The target was a DUF2693 domain-containing protein. Its binding site comprised a stretch of helix together with neighbouring loops and strands, and the binder was an antibody Fv.

Target sequence: MKTLLFKIAHSIKANYSTFSDALKQAWKIIKLRMKMKFINVVFQYKKVDGSIRNAVGTLNVSYESKGGKSVNYSVVNYFDIESNGWRSFKAENLI

Starting design: VH: QITLKESGPTLVKPTQTLTLTCTFSGFSADSDKVMLSWIRQPPGKALEWLASIVKGDFNDNNPSLKSRLTVTKDTSKNQVVLTMTNMDPVDTATYYCARVRVGRSYTYMMDVWGQGTLVTVSS VL: DIQMTQSPSSLSTSVGDRVTITCRASQGIYNALAWYQQKPGKAPKLLIYAASKLQSGVASRFSGSGSGTDFTFTISSLQPEDVATYFCQQDFLTPQTFGQGTKLEIK

The predicted pose of the binder on its target:
């Protein structure tokens, strides 16, 4: 868990004036991902176009998302229940 | 055989802190496929979910009670402990612990319950 | 929070009759609904999960249907041992919430 925390924080650190702020955001990401393994979670993130998505997401599905998190720690993948499909967002954009 | 049993005081005075222990056997609480939950039922009323605890330090509490609830796990004793502060007569209820299996496609099942313990809050 | 409204609150019928109980969610919950049986002085017993799936070891006379906001629980032929309170529970979002229950009695 600490290794993943630092990998996420390092991947987004350019967006923050201190590494401590990057760690705070990385910790929000880890908490969200842990919740989504066990419950359906309501959360918000800013999309690339600047608009806000109000999401209901989970990681508790039989079908795995492949590749993304092991290659790019700055991207968060989740199953979006409302759109019935996988979506992703930039880790720094979780609100 | 999977069992859960609630234990703790049956009478608590207003403002006191309640501590309940759920002792379980026949399954592992360290699985990514299992949660333990606390649920209560006031006499003659609907069941109310209180909190769940999963692997590690993660737990989730009912927002209406969040500041009053603490749930901890002692894996060496196969126990989950609920602590609820500032008890009030409206908290009089039968308290249950339950195993929740995390199913496929975002389904969840409270498939095994303890027998429950009645906690009365009165002066 | 998602409110669960159950109907009827009580029901009195005969052995062998079909029993139908309904549950309505205040918002869409897809199929994330369970049905429980609770006998006096005992813990709830899970009967149906995911709206329509029968829990292992539960008699086939019990069934569930519905999705979205409207759900139905059915006992195809009432047996004497089915006297209990039945209630639904949504497990789509926390806090998970329960219906108030339907007390089932035999005439």
């Amino acid at each position: 868990m600490k290794t993943l925390l630092f990998k996420i924080a390092h991947s987004i650190k350019a967006n923050y004036s201190t590494f401590s702020d990057a760690l705070k955001q990385a910790w929000k990401i880890i908490k969200l991902r842990m919740k989504m393994k066990f419950i359906n979670v309501v959360f918000q993130y800013k999309k690339v176009d600047g608009s806000i998505r109000n999401a209901v997401g989970t990681l508790n599905v039989s079908y795995e998302s492949k590749g993304g998190k092991s290659v790019n720690y700055s991207v968060v993948n989740y199953f979006d229940i409302e759109s019935n499909g996988w979506r992703s967002f930039k880790a720094e954009n979780l609100i | 055989q999977i069992t859960l049993k609630e234990s703790g005081p049956t009478l608590v005075k207003p403002t006191q802190t309640l501590t309940l222990t759920c002792t379980f056997s026949g399954f592992s609480a360290d699985s990514d496929k299992v949660m333990l939950s606390w649920i209560r039922q006031p006499p003659g009323k609907a069941l109310e979910w209180l909190a769940s605890i999963v692997k590690g330090d993660f737990n989730d509490n009912n927002p209406s009670l969040k500041s009053r609830l603490t749930v901890t796990k002692d894996t060496s004793k196969n126990q989950v402990v609920l602590t609820m502060t500032n008890m009030d007569p409206v908290d009089t209820a039968t308290y249950y612990c339950a195993r929740v299996r995390v199913g496929r496609s975002y389904t969840y099942m409270m498939d095994v319950w303890g027998q429950g313990t009645l906690v009365t809050v009165s002066s | 929070d998602i409110q669960m409204t159950q109907s009827p609150s009580s029901l009195s019928t005969s052995v062998g009759d079909r029993v139908t109980i309904t549950c309505r969610a205040s918002q869409g919950i897809y199929n994330a609904l369970a049905w429980y049986q609770q006998k006096p002085g005992k813990a709830p017993k899970l009967l149906i999960y995911a709206a329509s799936k029968l829990q292992s070891g539960v008699a086939s006379r019990f069934s569930g249907s519905g999705s979205g906001t409207d759900f139905t629980f059915t006992i195809s032929s009432l047996q004497p041992e089915d006297v209990a309170t039945y209630f639904c529970q949504q497990d789509f979002l926390t806090p998970q919430t329960f219906g108030q229950g339907t007390k089932l009695e035999i005439k």

Numbering is sequential along each chain, not by an antibody scheme. All structures and changes in binding described here came from computational prediction, with nothing measured in the lab.

The target's helix presented Met34, Lys35, Lys37 and Phe38, followed by Ile39 and Asn40 in a loop. Its strands contributed Val42, Val56 and Thr58, and other loops added Asn60 to Ser62, Ile81 and Glu82. The heavy chain covered the helix and the Asn60 loop, and the two chains shared target Ile39, Asn40 and Ile81. Each round modified the reference, meaning the best design so far, and was judged against it.

Round 1 made the heavy-chain substitution S31I in CDR-H1, where serine only grazed target Phe38. The variant was on a par with the reference in silico and was set aside. Isoleucine found no lasting contact, while heavy-chain Tyr106 traded a backbone hydrogen bond with target Asn60 for one with Asn40. The added hydrophobic bulk probably lay too far out to be buried.

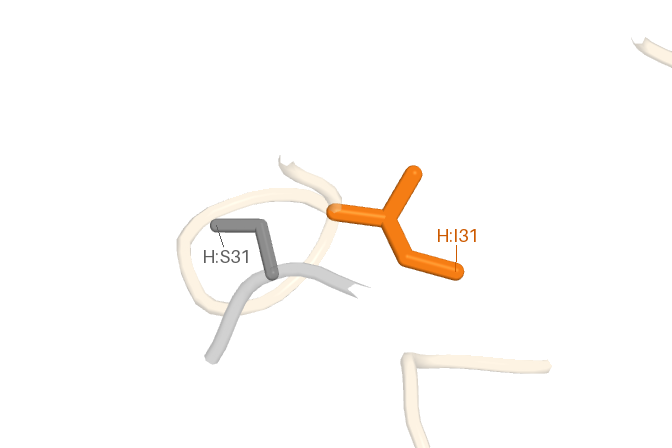
Heavy-chain S31I, with the old side chain gray and the new one orange; target residues, blue in close-ups, are too distant to appear here. Here and below, any dashes link polar atoms that lie close in one sampled model; the text follows the consensus of the predictions, so the two can differ.

Round 2 combined heavy-chain F58E in CDR-H2 with light-chain Y30M in CDR-L1. The phenylalanine had rested against target Met34, and the tyrosine against target Ile81. Together they underperformed by a wide margin in silico, and neither was kept. The antibody could not be placed reliably, so there were no new contacts to interpret. Taking aromatic rings away from hydrophobic partners was a plausible cause, but this round could not apportion the blame.

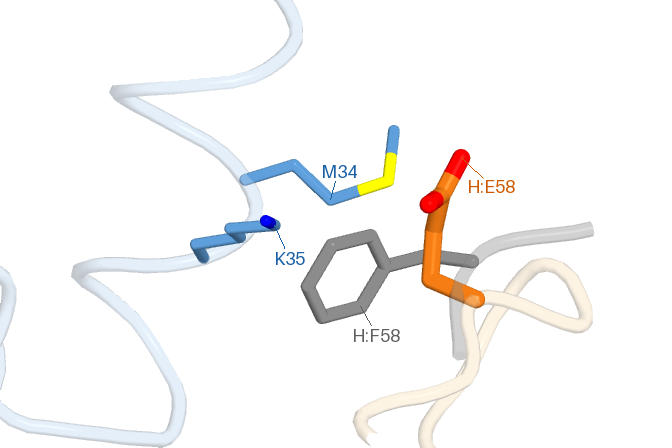
Heavy-chain F58E beside target Met34 and Lys35.

Round 3 tried light-chain F92M in CDR-L3. Phe92 had lain against target Asn40, Val56 and Ile81, with its backbone hydrogen-bonded to Asn40. This variant underperformed in silico and was dropped. Methionine preserved the backbone bond but lost the packing. In the heavy chain, Phe58 shifted from target Met34 to Phe38 and Ile39, and Tyr106 lost its backbone bond with target Asn60. A slender, flexible side chain, although hydrophobic, apparently could not replace the ring's broad face.

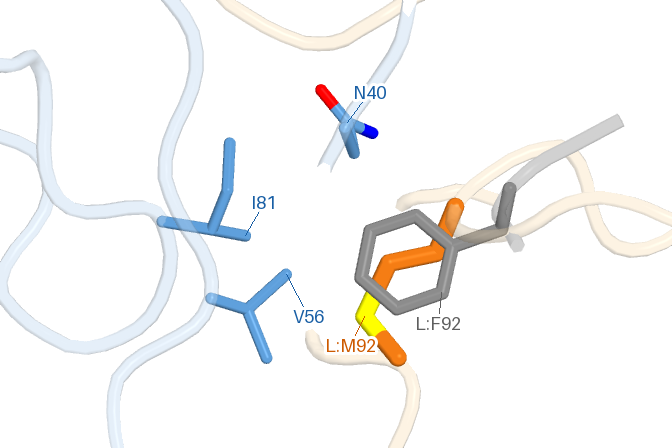
Light-chain F92M with target Asn40, Val56 and Ile81.

In round 4, light-chain F92D replaced the same ring, by target Asn40, Val56 and Ile81, with aspartate. It underperformed severely in silico, so phenylalanine stayed. No trustworthy binding arrangement emerged. Aspartate presumably both gave up the packing and brought a charge, costly to remove from water, next to nonpolar side chains.

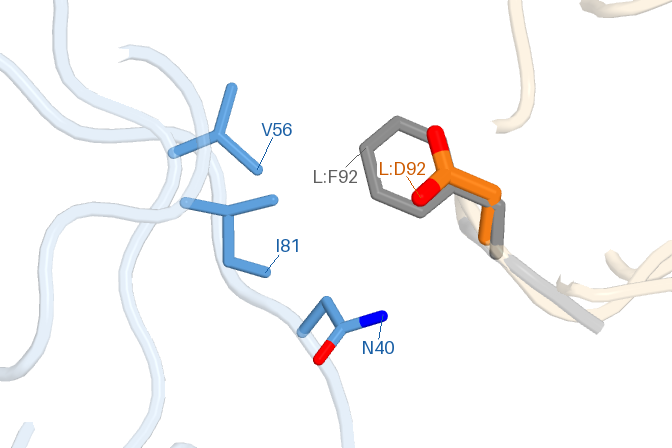
Light-chain F92D laid onto the earlier design's pose, with target Asn40, Val56 and Ile81.

Round 5 introduced heavy-chain V54N in CDR-H2, where valine had leaned on target Phe38. In silico the result was roughly a tie, and the reference stood. Asparagine still met Phe38. Heavy-chain Phe58 gained contact with target Phe38 and Ile39, while heavy-chain Met35 lost touch with Ile39. The tolerance of a similarly sized polar residue suggested that valine's hydrophobicity contributed little.

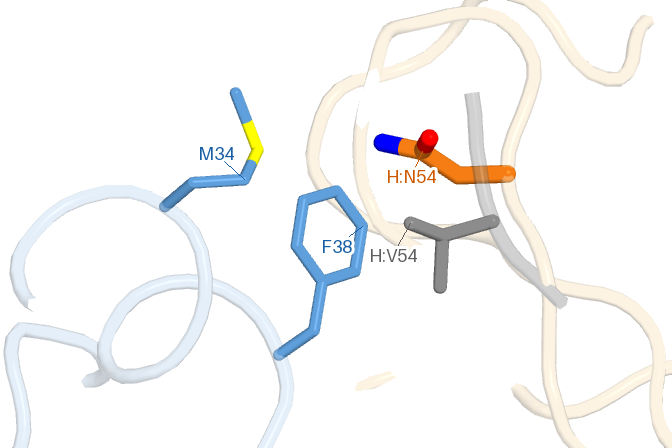
Heavy-chain V54N near target Met34 and Phe38.

Round 6 took that valine's side chain away from target Phe38 altogether, through heavy-chain V54G. The variant outperformed in silico and became the reference. Glycine hardly reached Phe38, but heavy-chain Phe58 now packed against target Phe38 and Ile39. Those contacts had also appeared with asparagine, so they could not be the whole explanation. Glycine may have given the target's ring more room, or let CDR-H2 adopt a less strained backbone.

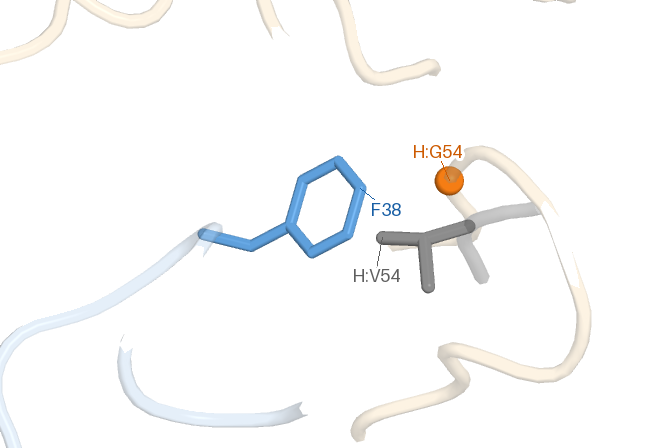
Heavy-chain V54G beside target Phe38.

Round 7 tested heavy-chain D57P, at a CDR-H2 aspartate that lay against target Met34. Performance in silico was essentially unchanged, and the substitution was not adopted. Proline made the same contact, which suggested that the negative charge was dispensable and that the loop could accept a more rigid residue.

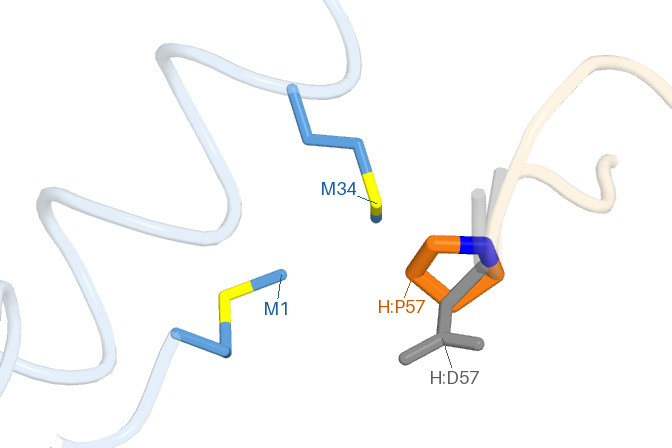
Heavy-chain D57P with target Met1 and Met34.

Round 8 made heavy-chain F58E on its own. By now Phe58 spanned target Met34, Lys35, Phe38 and Ile39. The variant greatly underperformed the reference in silico and was discarded. Glutamate still reached Met34 and Phe38, but no longer Lys35 or Ile39. A carboxylate was probably a poor match for this largely nonpolar patch, despite the nearby lysine. This substitution might therefore have sufficed to explain round 2, although the reference had since changed and light-chain Y30M was never tested alone.

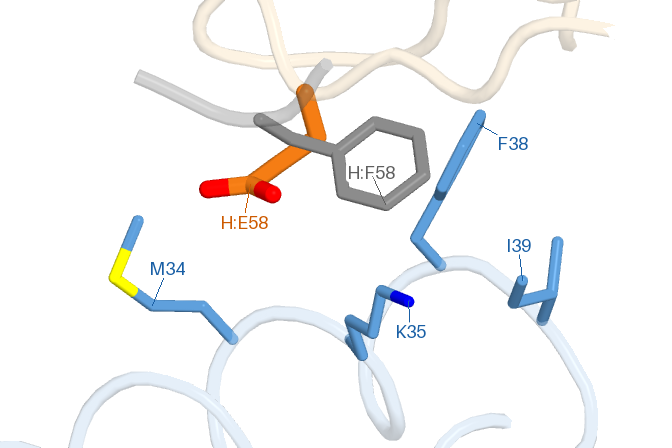
Heavy-chain F58E among target Met34, Lys35, Phe38 and Ile39.

Round 9 brought in light-chain Q96W, at a CDR-L3 glutamine with no consistent target contact. It outperformed in silico and was carried forward alongside heavy-chain V54G. Tryptophan only brushed target Ile39, but heavy-chain Asp60 also came to rest against that residue. With so little direct contact, the large ring may have acted by filling space between the antibody's chains and shaping the surface around Ile39.

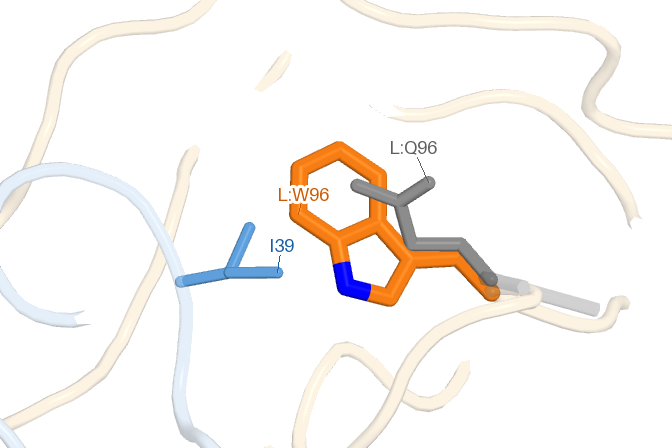
Light-chain Q96W near target Ile39.

Round 10 turned to CDR-H3 with heavy-chain Y108H. Tyrosine had packed against target Phe38, Ile39 and Asn40, and hydrogen-bonded to Asn40's side chain and backbone. The variant roughly matched the reference in silico and did not replace it. Histidine instead bonded to the backbone of target Phe38, while heavy-chain Tyr106 lost its contacts with target Thr58 and Asn60. The new bond may have compensated in part, but the contacts did not explain why these losses cost so little.

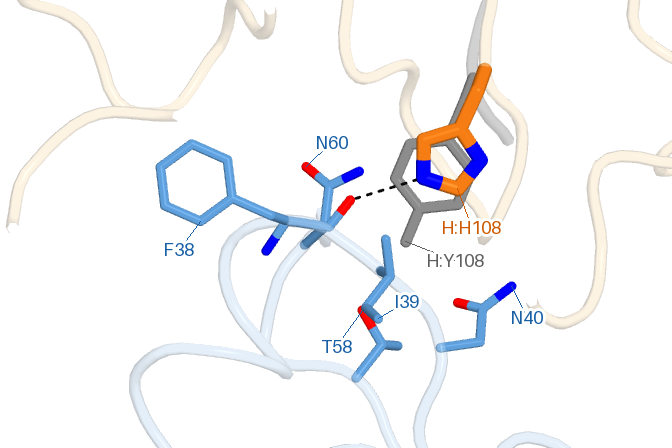
Heavy-chain Y108H with target Phe38, Ile39, Asn40, Thr58 and Asn60.

Round 11 examined heavy-chain M35I in CDR-H1, where methionine had touched target Phe38. No clear difference emerged in silico, so methionine remained. Isoleucine held the same contact, heavy-chain Lys55 joined it at Phe38, and light-chain Trp96 settled closer to target Ile39. Either hydrophobic residue seemed adequate, and extra contacts did not by themselves improve predicted binding.

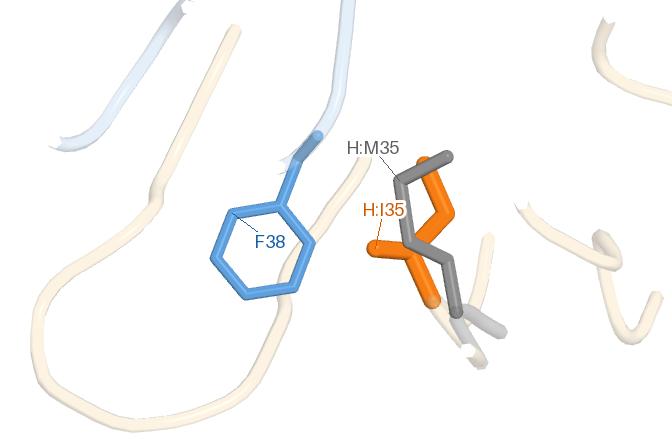
Heavy-chain M35I beside target Phe38.

Round 12 paired the heavy-chain substitutions G103L and Y108H in CDR-H3. Gly103 had only skimmed target Asn60 in the reference, while Tyr108 engaged target Phe38, Ile39 and Asn40. The pair outperformed in silico, and both entered the reference. Leucine likewise made little contact with Asn60, and histidine again bonded to the Phe38 backbone. Heavy-chain Val102 gained packing against target Phe38, and this time heavy-chain Tyr106 kept its contacts. Because Y108H alone had been neutral on the same reference, leucine made the difference in its presence, perhaps by restricting a flexible loop. Whether leucine would have helped without histidine was not tested.

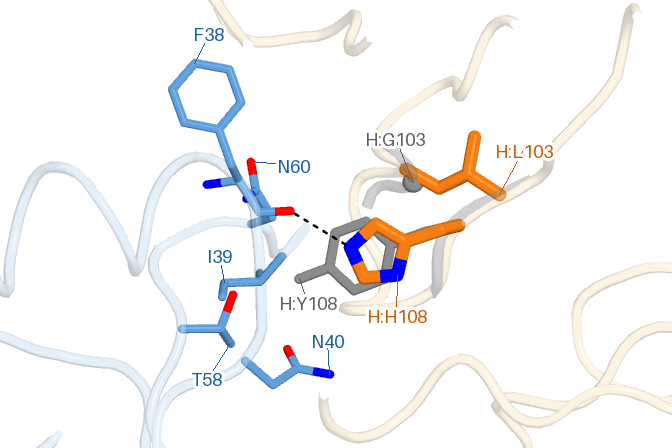
Heavy-chain G103L and Y108H with target Phe38, Ile39, Asn40, Thr58 and Asn60.

Round 13 made heavy-chain R104P. Arginine had lain along target Val61 and Ser62, sharing a backbone hydrogen bond with Ser62. The variant came out about level in silico and was not retained. Proline, which has no amide hydrogen to donate, kept only the packing against Ser62, while light-chain Phe92 gained packing against target Asn40. That gain may have offset the losses, or this edge of the site may have mattered little.

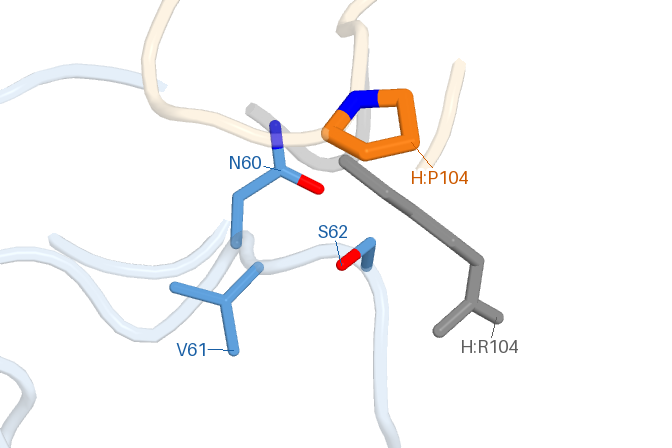
Heavy-chain R104P alongside target Asn60, Val61 and Ser62.

Round 14 placed proline one position along with heavy-chain S105P, where serine's backbone had hydrogen-bonded to that of target Asn60. It neither outperformed nor underperformed appreciably in silico, leaving the reference in place. Proline made only glancing contact with target Asn60 and Val61. Heavy-chain Arg104 lost its bond to target Ser62 but packed against Asn60, and light-chain Phe92 again packed against target Asn40. This stretch of CDR-H3 seemed able to exchange individual hydrogen bonds for packing.

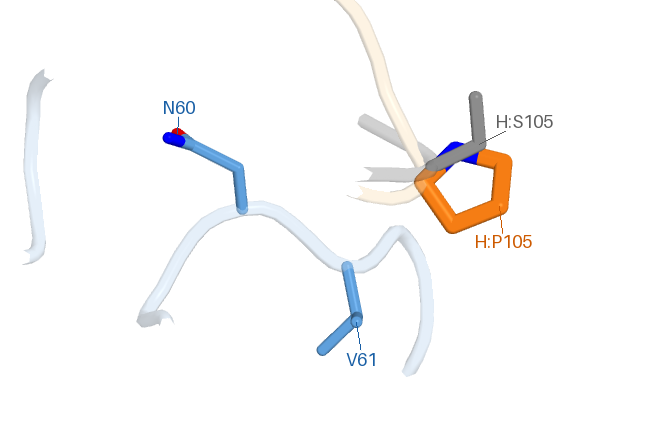
Heavy-chain S105P near target Asn60 and Val61.

Round 15 tried light-chain F92S, where the ring covered target Val56 and Ile81 and the backbone bonded to Asn40. Serine underperformed in silico and was rejected. As with methionine, the backbone bond survived and the packing vanished, which pointed to the ring's contacts as the reason phenylalanine was favoured.

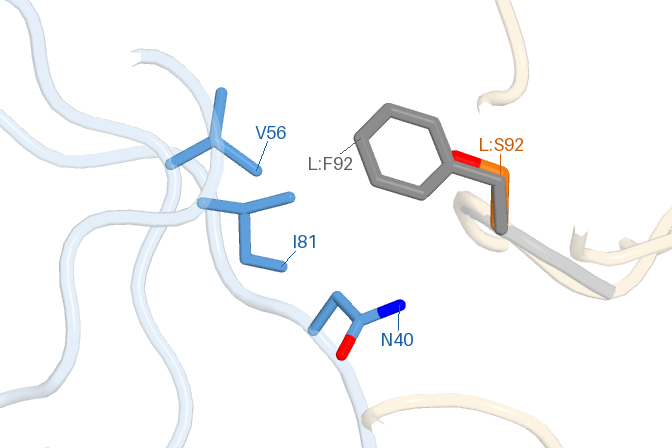
Light-chain F92S with target Asn40, Val56 and Ile81.

The best design overall was the round 12 variant, carrying heavy-chain V54G, G103L and Y108H with light-chain Q96W. It far outperformed the starting design in silico, and its interface was predicted with confidence.

Final design: VH: QITLKESGPTLVKPTQTLTLTCTFSGFSADSDKVMLSWIRQPPGKALEWLASIGKGDFNDNNPSLKSRLTVTKDTSKNQVVLTMTNMDPVDTATYYCARVRVLRSYTHMMDVWGQGTLVTVSS VL: DIQMTQSPSSLSTSVGDRVTITCRASQGIYNALAWYQQKPGKAPKLLIYAASKLQSGVASRFSGSGSGTDFTFTISSLQPEDVATYFCQQDFLTPWTFGQGTKLEIK

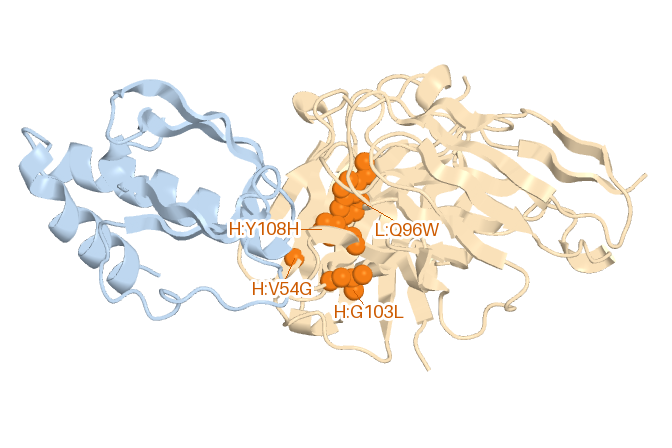
The whole final complex, with the target pale blue, the binder pale orange and the side chains that differ from the start as orange spheres.

The predictions favoured a binder with an aromatic ring on each of the target's hydrophobic patches: heavy-chain Phe58 against Met34, Phe38 and Ile39, and light-chain Phe92 against Val56 and Ile81. Around these anchors they preferred glycine at heavy-chain 54, a bulky tryptophan at light-chain 96, and leucine at heavy-chain 103 in the company of histidine at 108. The glycine, tryptophan and leucine scarcely met the target, so their value probably lay in shaping the binder.

Heavy-chain CDR-H3 supplied backbone hydrogen bonds to target Asn40, Asn60 and Ser62, although proline was tolerated at either 104 or 105. Heavy-chain 35 accepted methionine or isoleucine, and the substitutions at heavy-chain 31 and 57 made little difference. The predictions argued against replacing the light-chain anchor with a flexible or small side chain, and most strongly against putting a negative charge in place of either anchoring ring.